# Fitting an antibody to a thioredoxin-like surface

A protein surface that mixes exposed hydrophobic side chains, charged groups and free backbone poses a compound problem. A binder must cover the greasy parts while replacing the hydrogen bonds that the polar parts make with water. The surface here, built from helices, strands and loops, belongs to a thioredoxin-like fold domain-containing protein from Calditrichota, and the binder is an antibody Fv.

Target sequence: MSRKIKAILFTHPTCVGCGESIRRMQQWAEERDDLDFEVMSLAGASGHAQAARWHIHSVPTIIFDNNPRYHIMGIPSKTTFEQMMETVRAARTTGGE

Starting Fv: VH: EVQLQESGPSLVKPSQTLSLTCSVTGDSKTRDEWSWIRKFPGNKLEYMGYIFSDGSTDYHPSLKSRISITRDTSKNQYYLQLNSVTTEDTATYYCASNSEGVWGAGTTVTVSS VL: DIVLTQSPATLSVTPGDSVSLSCRASQSLILLLHWYQQKSHESPRLLIKYASFLKSGIPSRFSGSGSGTDFTLSINSVETEDFGMYFCQQDASIPETFGGGTKLEIK

Computed backbone of the complex, before any changes:
């Protein structure tokens, strides 16, 4: 129906817990057809630039639909993830903002 | 899906500037970033740099003094300039969409007198 | 720079054999290690992202494993179209780097 929701997980080589966050998010994205999931490192080129724009100061942090208002900090629980997906979906249905 | 095609000279003399163009086609509203990568004889790959959707760039530190990546969004084209080339810059040059993992076919450039 | 060391440099096999290709990193990548295939006169093709996640459209005979510094690409029952170069690539730390490649060739 609509384009997939985009999620970007920000990580860093020294991040404790980011491996688990990446595994969870990738598995959840594979279980559904409405989510595109990417990972960016703060030490990498794209991640450094994007984190500066959105003022990302801790990892792991997940940003949804390129909108830092929709974010999860830390290792996501399934419940928190699903609540965020519903929040973003509802925002799209009402035309956002 | 996006499609990328590199173009430019196949032979450049030492000390000259290498200029290449990446032409992007296909149904894509906005690409966040585009990369230039090169493959040396012997199959060694080197990431050269990228350009973001806002025009900002990030370059490999060893190339930073002589590389420039620019764009013309109205033509959907991305450009590489590499100044002061030497024979060690002989390589196949690729442009790529980082977000989609899609690469162009590559263009081989030989630097020789 | 993060150095990615691939081994072996060349792997000669008969179609139907199963193989494993190694990529080792000089620093932890967590899971930010990706695998590409490049056949002669073709552009590189992304096979696996984040160490183990198969890109849509890639045959299930390909798999990846590992984390941190030690990663493996496995091909179960090599087919004739699989011969070519295989590269690992990291985007965990600037600059983005590639391994030296493993050539998979027919015995």
């Amino acid at each position: 129906m609509s384009r997939k929701i985009k999620a970007i997980l920000f990580t860093h080589p020294t991040c404790v817990g980011c491996g688990e966050s990446i595994r969870r998010m990738q598995q959840w994205a594979e279980e559904r057809d409405d989510l595109d999931f990417e990972v960016m490192s703060l030490a990498g080129a794209s991640g450094h630039a994007q984190a500066a724009r959105w003022h990302i100061h801790s990892v792991p942090t997940i940003i949804f639909d390129n909108n830092p208002r929709y974010h999860i900090m830390g290792i996501p629980s399934k419940t928190t993830f699903e609540q965020m997906m519903e929040t973003v979906r509802a925002a799209r249905t009402t035309g956002g903002e | 899906e996006v499609q990328l095609q590199e173009s430019g000279p196949s032979l450049v003399k030492p000390s000259q500037t290498l200029s290449l163009t990446c032409s992007v086609t296909g149904d894509s509203k906005t690409r966040d970033e585009w990369s230039w990568i090169r493959k040396f004889p012997g199959n060694k790959l080197e990431y050269m740099g990228y350009i973001f959707s806002d025009g900002s760039t990030d370059y490999h530190p060893s190339l930073k003094s002589r590389i420039s990546i620019t764009r013309d969004t109205s033509k959907n084209q991305y450009y590489l300039q590499l100044n002061s080339v030497t024979t060690e810059d002989t390589a196949t040059y690729y442009c790529a969409s980082n977000s989609e993992g899609v690469w162009g076919a590559g263009t081989t450039v030989t630097v020789s007198s | 720079d993060i150095v990615l060391t691939q081994s072996p440099a060349t792997l000669s096999v008969t179609p139907g054999d199963s193989v494993s290709l190694s990529c080792r990193a000089s620093q932890s990548l967590i899971l930010l290690l990706h695998w590409y295939q490049q056949k002669s006169h073709e552009s590189p093709r992304l096979l696996i992202k984040y160490a183990s996640f198969l890109k849509s459209g890639i045959p299930s005979r390909f798999s990846g494993s590992g984390s941190g510094t030690d990663f493996t690409l496995s091909i179960n029952s090599v087919e004739t179209e699989d011969f070519g170069m295989y590269f690992c690539q990291q985007d965990a730390s600037i600059p983005e780097t590639f391994g030296g490649g493993t050539k998979l060739e027919i015995k």

All structures and outcomes below are computed, and none has been tested by experiment. Numbering runs sequentially along each chain rather than following an antibody scheme. Binder residues are labelled heavy or light, and unlabelled residues belong to the target.

At the start, light L32 and light Y50 lie against the strand around V39, while CDR-L3 hydrogen-bonds to S41 and A43. CDR-H2 covers the helix running from A45 to R53. Each mutant is made from, and compared with, the best design so far, called the baseline.

## 1. Light A92Y + I94E

For the light A92Y + I94E mutant, predicted affinity declines sharply. In the baseline, the backbone of light A92 bonds to S41, and light I94 pairs its backbone with A43 while resting on G44 and A45. The mutant has no reliable pose. Added bulk or charge may disturb this close approach, but the two effects cannot be separated.

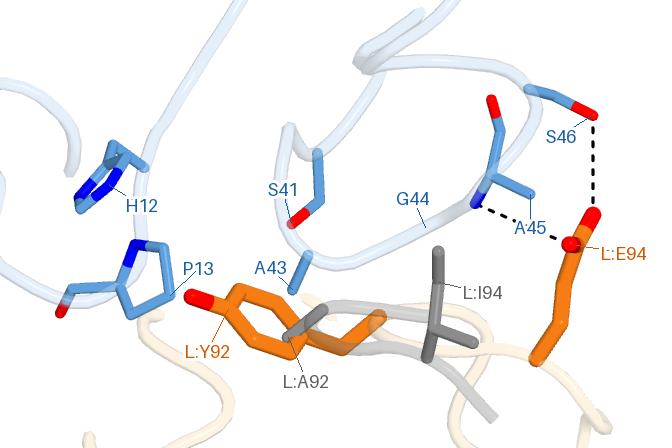
Light A92Y + I94E near target S41, A43, G44 and A45, with old side chains gray, new ones orange and target residues blue. In every panel, a dashed line is a polar contact in that particular model; only those that persist from model to model count as bonds in the text.

## 2. Light A92E

Computed binding strength for light A92E seems higher than for the baseline. The glutamate keeps the backbone bond to S41, packs against P13 and adds a backbone-to-backbone hydrogen bond with G44. No salt bridge appears, so the gain probably comes from packing and a better-seated loop. This mutant becomes the baseline.

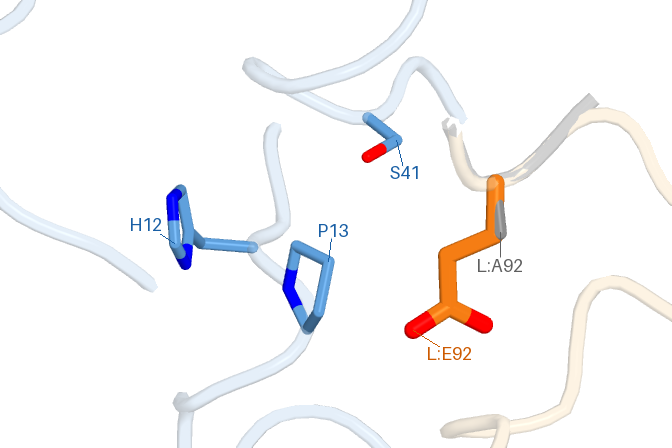
Light A92E with target H12, P13 and S41.

## 3. Light Y50H

Should light Y50H be adopted, the target is predicted to be held more weakly. This CDR-L2 tyrosine touches I22, Q26, F37 and V39 and hydrogen-bonds to the V39 backbone. Histidine retains only the packing on I22 and V39. Its shorter ring apparently cannot span the patch and reach the strand's backbone, so tyrosine stays.

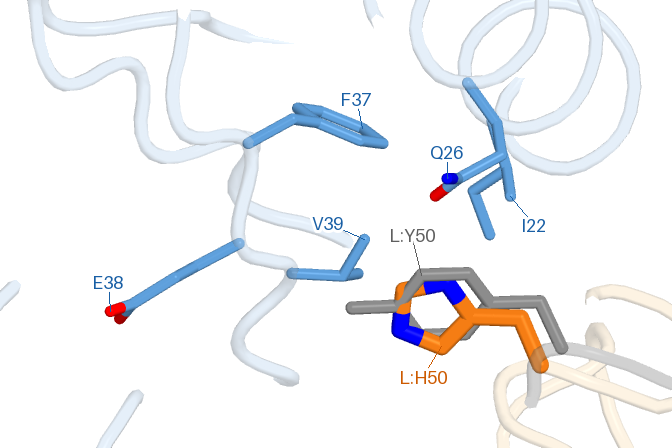
Light Y50H with target I22, Q26, F37 and V39.

## 4. Heavy Y50L + light L31K

Carrying heavy Y50L + light L31K, the binder is greatly impaired in predicted binding. Heavy Y50 lies on S46, which leucine only grazes. Light L31 covers G19, I22 and R23, whereas lysine keeps only I22 and brings a positive charge near the arginine. Light Y50 also loses I22 and Q26. Either substitution could be responsible, and neither is kept.

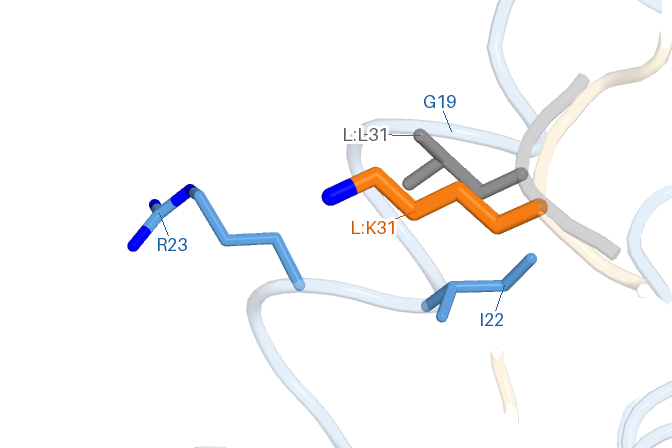
Light L31K with target G19, I22 and R23.

## 5. Light L32W

Provided light L32W is present, the binder's modelled hold on the target loosens severely. The CDR-L1 leucine sits against V39, and with tryptophan no dependable pose emerges. Both side chains are hydrophobic, so size and shape are the likely problem: an indole may not fit against the strand. Leucine is retained.

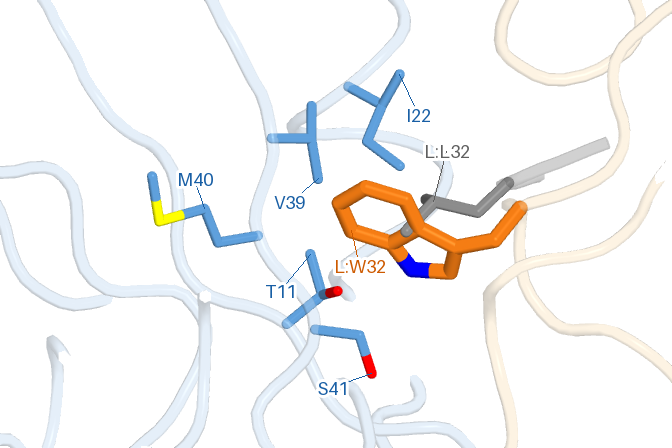
Light L32W, laid onto the earlier design's pose, with target T11, I22, V39, M40 and S41.

## 6. Light F53Y

For light F53Y, predicted affinity improves. The CDR-L2 phenylalanine lies on R23 and Q26, and tyrosine keeps Q26 while exchanging R23 for E30. A ring with a polar tip plausibly suits this polar helix face, although no new hydrogen bond is seen. The substitution joins the baseline.

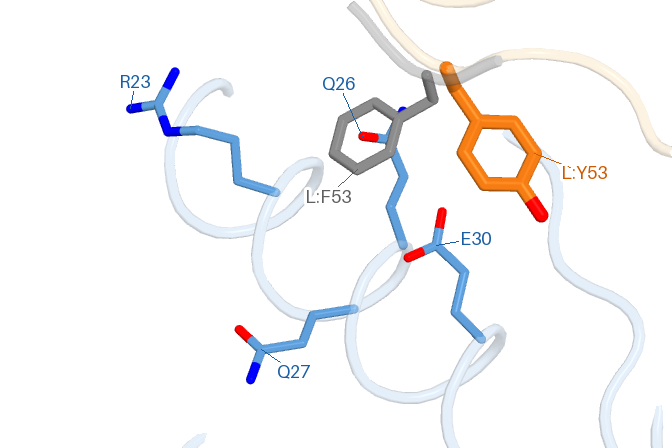
Light F53Y with target R23, Q26 and E30.

## 7. Heavy S99R

Computed binding strength for heavy S99R seems about level with the baseline. The CDR-H3 serine scarcely reaches E38, while arginine forms a salt bridge with it and packs on M40. Heavy R31, however, loses its own contact with M40. That exchange, along with the cost of desolvating charges, may cancel the benefit. The baseline keeps serine.

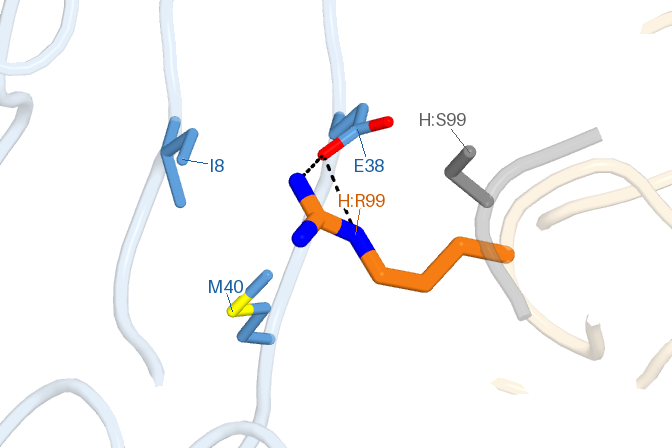
Heavy S99R with target E38 and M40.

## 8. Light E92A + S93A

Should light E92A + S93A be adopted, the target is expected to be held more weakly. Alanine at light 92 keeps the S41 bond but gives up P13 and the backbone pairing with G44. Light 93 makes only glancing contact in either form. The loss mirrors mutant 2, which points to the glutamate, though light S93A may contribute. The baseline stands.

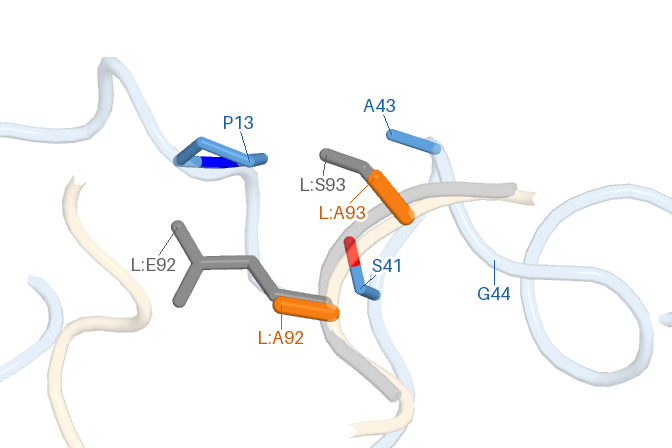
Light E92A + S93A with target P13, S41, A43 and G44.

## 9. Heavy F52Y + D54N

Carrying heavy F52Y + D54N, the binder is impaired in predicted binding. Heavy F52 covers A45, S46 and A49, while tyrosine packs only on A49 and hydrogen-bonds to the A45 backbone. Neutral asparagine at heavy 54 loses the salt bridge to R53. The new hydrogen bond seemingly fails to repay these combined losses, and the pair is dropped.

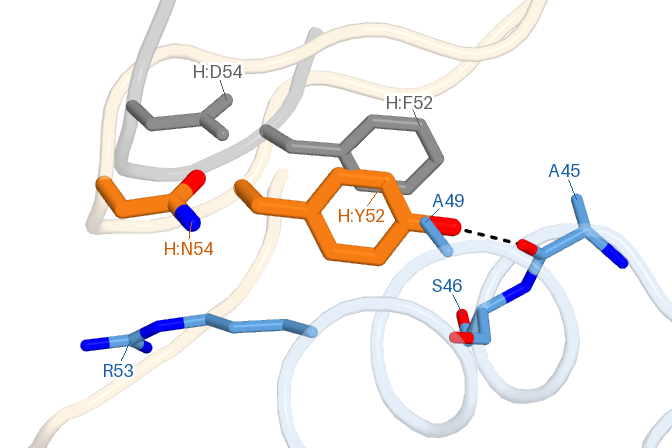
Heavy F52Y + D54N with target A45, S46, A49 and R53.

## 10. Light S93T + I94S

Provided light S93T + I94S is present, the modelled hold tightens. Threonine, like the serine before it, only brushes P13, A43 and G44. Serine at light 94 gives up packing on A45 but preserves the G44 contact and the backbone pairing with A43. Elsewhere, heavy R31 gains a hydrogen bond to S46. The local contacts do not explain the gain or assign it to either substitution. Both are carried forward.

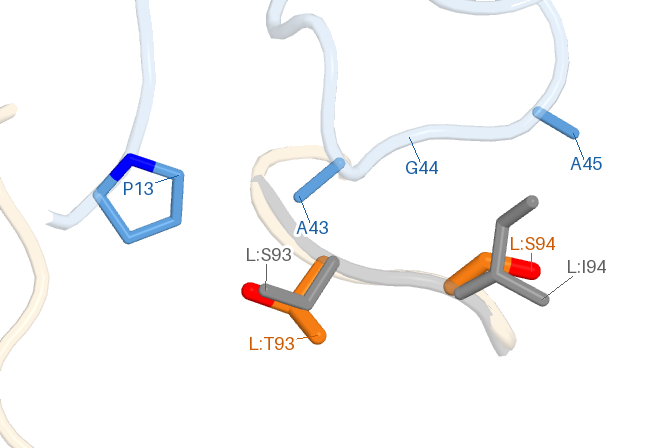
Light S93T + I94S with target P13, A43, G44 and A45.

## 11. Heavy D58S + light L31G

For heavy D58S + light L31G, predicted affinity improves. Both substitutions remove contact: heavy 58 largely withdraws from A45, and light 31 leaves I22. Their surroundings gain, however. Light I30 trades C18 for T11, light L32 reaches M40, and light S52 hydrogen-bonds to Q26. Smaller side chains may let the light chain settle differently against the target. The pair enters the baseline together.

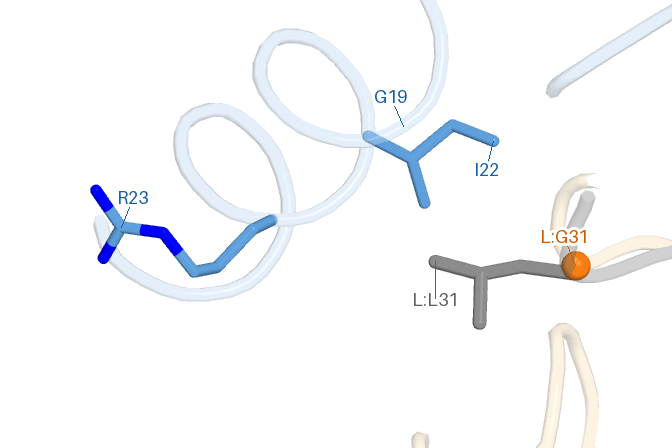
Light L31G with target G19, I22 and R23.

## 12. Light Y50L + E92G

Computed binding strength for light Y50L + E92G seems far lower than for the baseline, and no reliable pose is found. Light Y50 now lies across F37, E38 and V39, with hydrogen bonds to Q26 and the V39 backbone. Leucine lacks its ring and hydroxyl, while glycine removes the side chain resting on P13 and may make CDR-L3 more flexible. Both changes plausibly hurt, and the baseline stays.

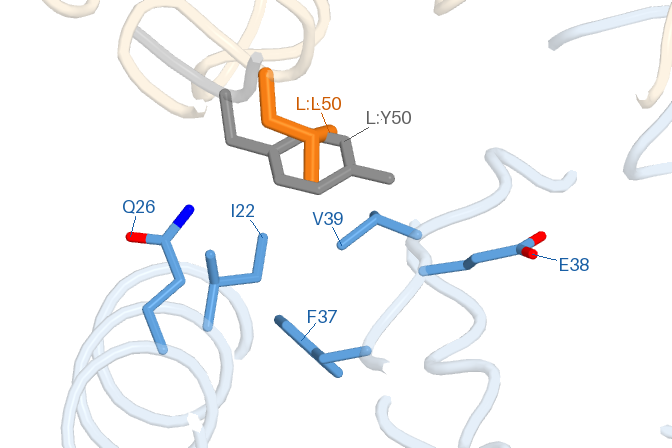
Light Y50L with target I22, Q26, F37, E38 and V39.

## 13. Light Y50S + E96N

Should light Y50S + E96N be adopted, the target is predicted to be held far more weakly. The Fv takes a different pose, with light S50 on P13 instead of the strand. Light 96, whose glutamate hydrogen-bonds to the A45 backbone in the baseline, ends up faintly touching R23. A hydroxyl without the ring's reach is probably no substitute for tyrosine, though the second substitution clouds the test. Neither is kept.

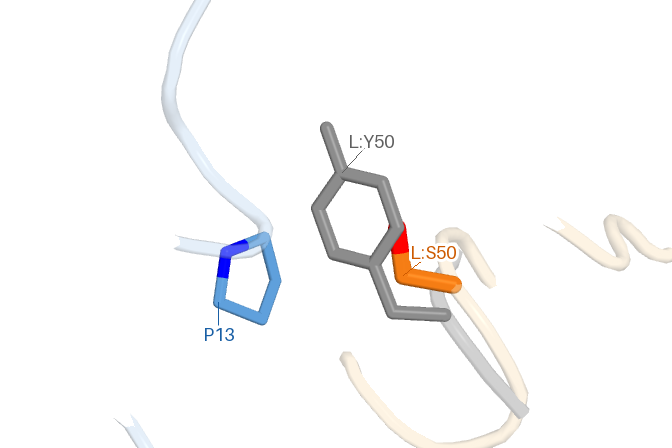
Light Y50S with target P13, the old binder laid onto the new pose.

## 14. Heavy F52I + S58D

Carrying heavy F52I + S58D, the binder is impaired in predicted binding. Isoleucine abandons A45, S46 and A49 and merely skims R53. The restored aspartate packs on A45 and heavy Y50 engages S46, but light E96 loses its bond to A45. A flat ring may cover these small helix residues better than a branched chain, although the reversion at heavy 58 could also cost binding. The baseline is unchanged.

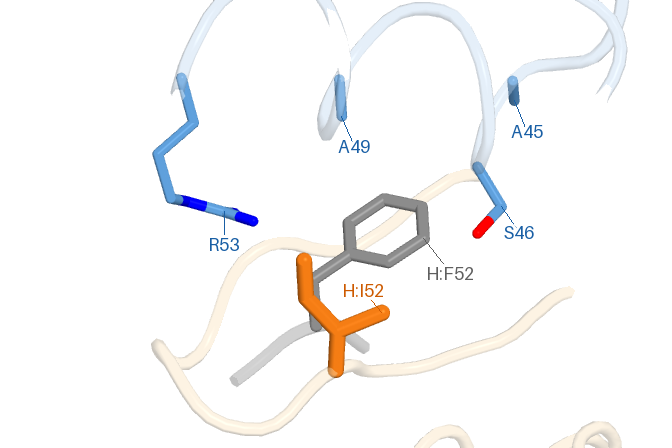
Heavy F52I with target A45, S46, A49 and R53.

## 15. Light I30M + Y50E

Provided light I30M + Y50E is present, the modelled hold loosens greatly. The pose changes: light 30 moves from T11 and P13 to F37 and V39, while light 50 leaves that patch for P13 and a hydrogen bond to S41. A carboxylate would probably be ill suited to the old position, among hydrophobic groups and beside E38. The methionine's share is unknown, and both are discarded.

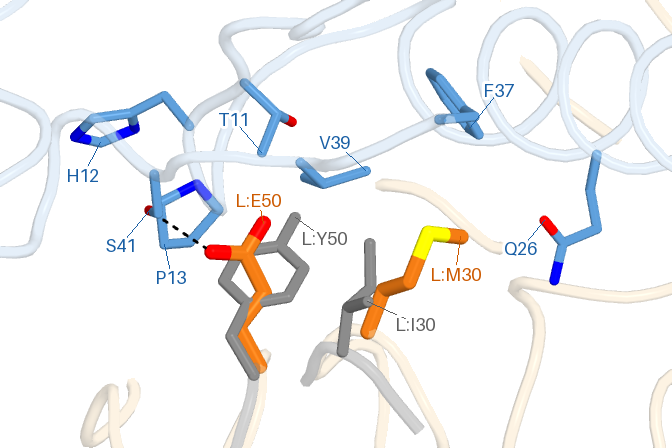
Light I30M + Y50E with target T11, P13, F37, V39 and S41, the old binder laid onto the new pose.

## 16. Heavy T30A + light T93I

For heavy T30A + light T93I, predicted affinity holds about steady. Heavy 30 loses only a marginal contact with K6. Isoleucine at light 93 packs on P13, which threonine only brushes, but light E92 loses that same contact. One residue appears simply to replace another on the proline, and the baseline is retained.

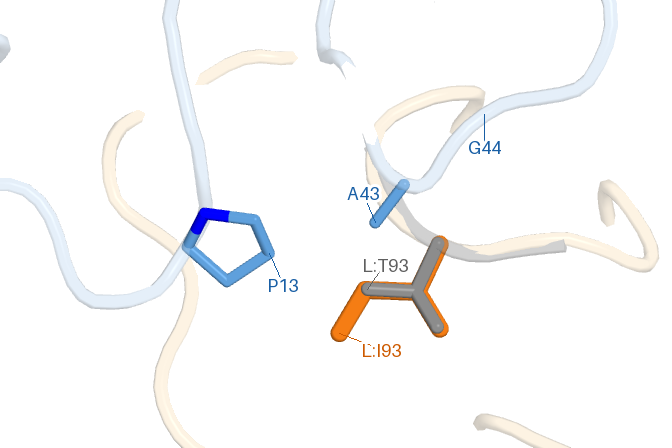
Light T93I with target P13, A43 and G44.

## 17. Light T93D

Computed binding strength for light T93D seems far lower than for the baseline. Aspartate hardly touches the target, brushing only A43, yet neighbouring light E92 loses its backbone pairing with G44. A second carboxylate beside that glutamate may distort the loop or be costly to desolvate. Even a position with little direct contact can matter, and threonine stays.

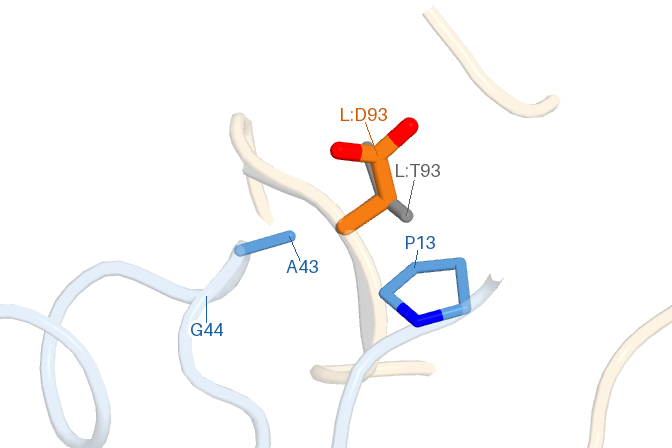
Light T93D with target P13, A43 and G44.

## 18. Light S52M

Should light S52M be adopted, the target is expected to be held more weakly. The CDR-L2 serine hydrogen-bonds to Q26, whereas methionine makes no lasting contact, and light Y53 loses F37. The glutamine seems better served by a small polar partner, so serine remains.

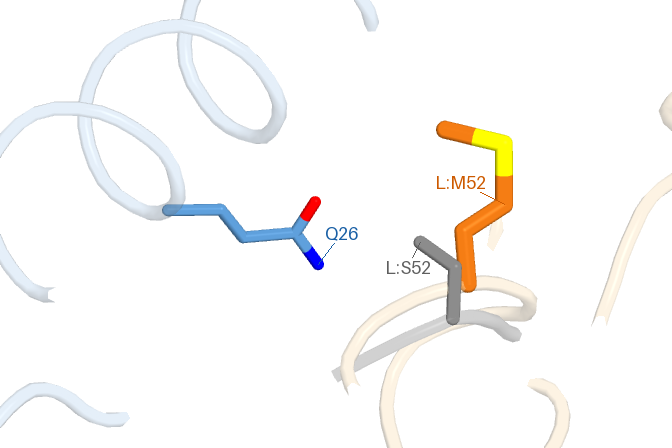
Light S52M with target Q26.

## The resulting design

The best design is mutant 11, which carries heavy D58S and light L31G + F53Y + A92E + S93T + I94S. It is predicted to bind far better than the starting Fv, with a confidently modelled interface.

Final Fv: VH: EVQLQESGPSLVKPSQTLSLTCSVTGDSKTRDEWSWIRKFPGNKLEYMGYIFSDGSTSYHPSLKSRISITRDTSKNQYYLQLNSVTTEDTATYYCASNSEGVWGAGTTVTVSS VL: DIVLTQSPATLSVTPGDSVSLSCRASQSLIGLLHWYQQKSHESPRLLIKYASYLKSGIPSRFSGSGSGTDFTLSINSVETEDFGMYFCQQDETSPETFGGGTKLEIK

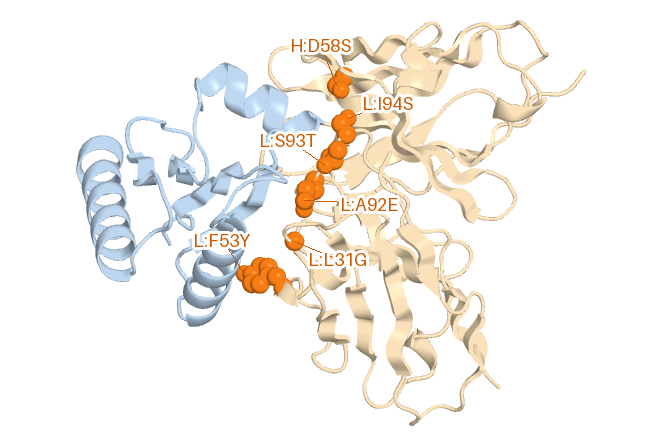
The whole final complex, with the target pale blue, the binder pale orange and side chains that differ from the start as orange spheres.

## What the target asks of a binder

Along the strand from F37 to S41, the predictions favor tyrosine at light 50, supplying both a broad ring and a hydrogen bond to the V39 backbone. Every mutant that replaces it fares worse, although only histidine is tested alone. Beside it, light 32 suits leucine rather than tryptophan. The helix bearing Q26 and E30 is best met by serine at light 52 and tyrosine at light 53.

Around P13, A43 and G44, the models favor preserving the backbone hydrogen bonds of CDR-L3, with glutamate at light 92, an uncharged residue at light 93 and no need for bulk at light 94. On the helix from A45 to R53, they favor phenylalanine at heavy 52 and aspartate at heavy 54, with small residues at heavy 58 and light 31 elsewhere in the site, though all this evidence comes from paired substitutions.

The predictions argue against crowding the strand, placing aspartate at light 93 or trading away the hydrogen bond to Q26. They also give no reward for a new contact that merely takes over a neighbour's.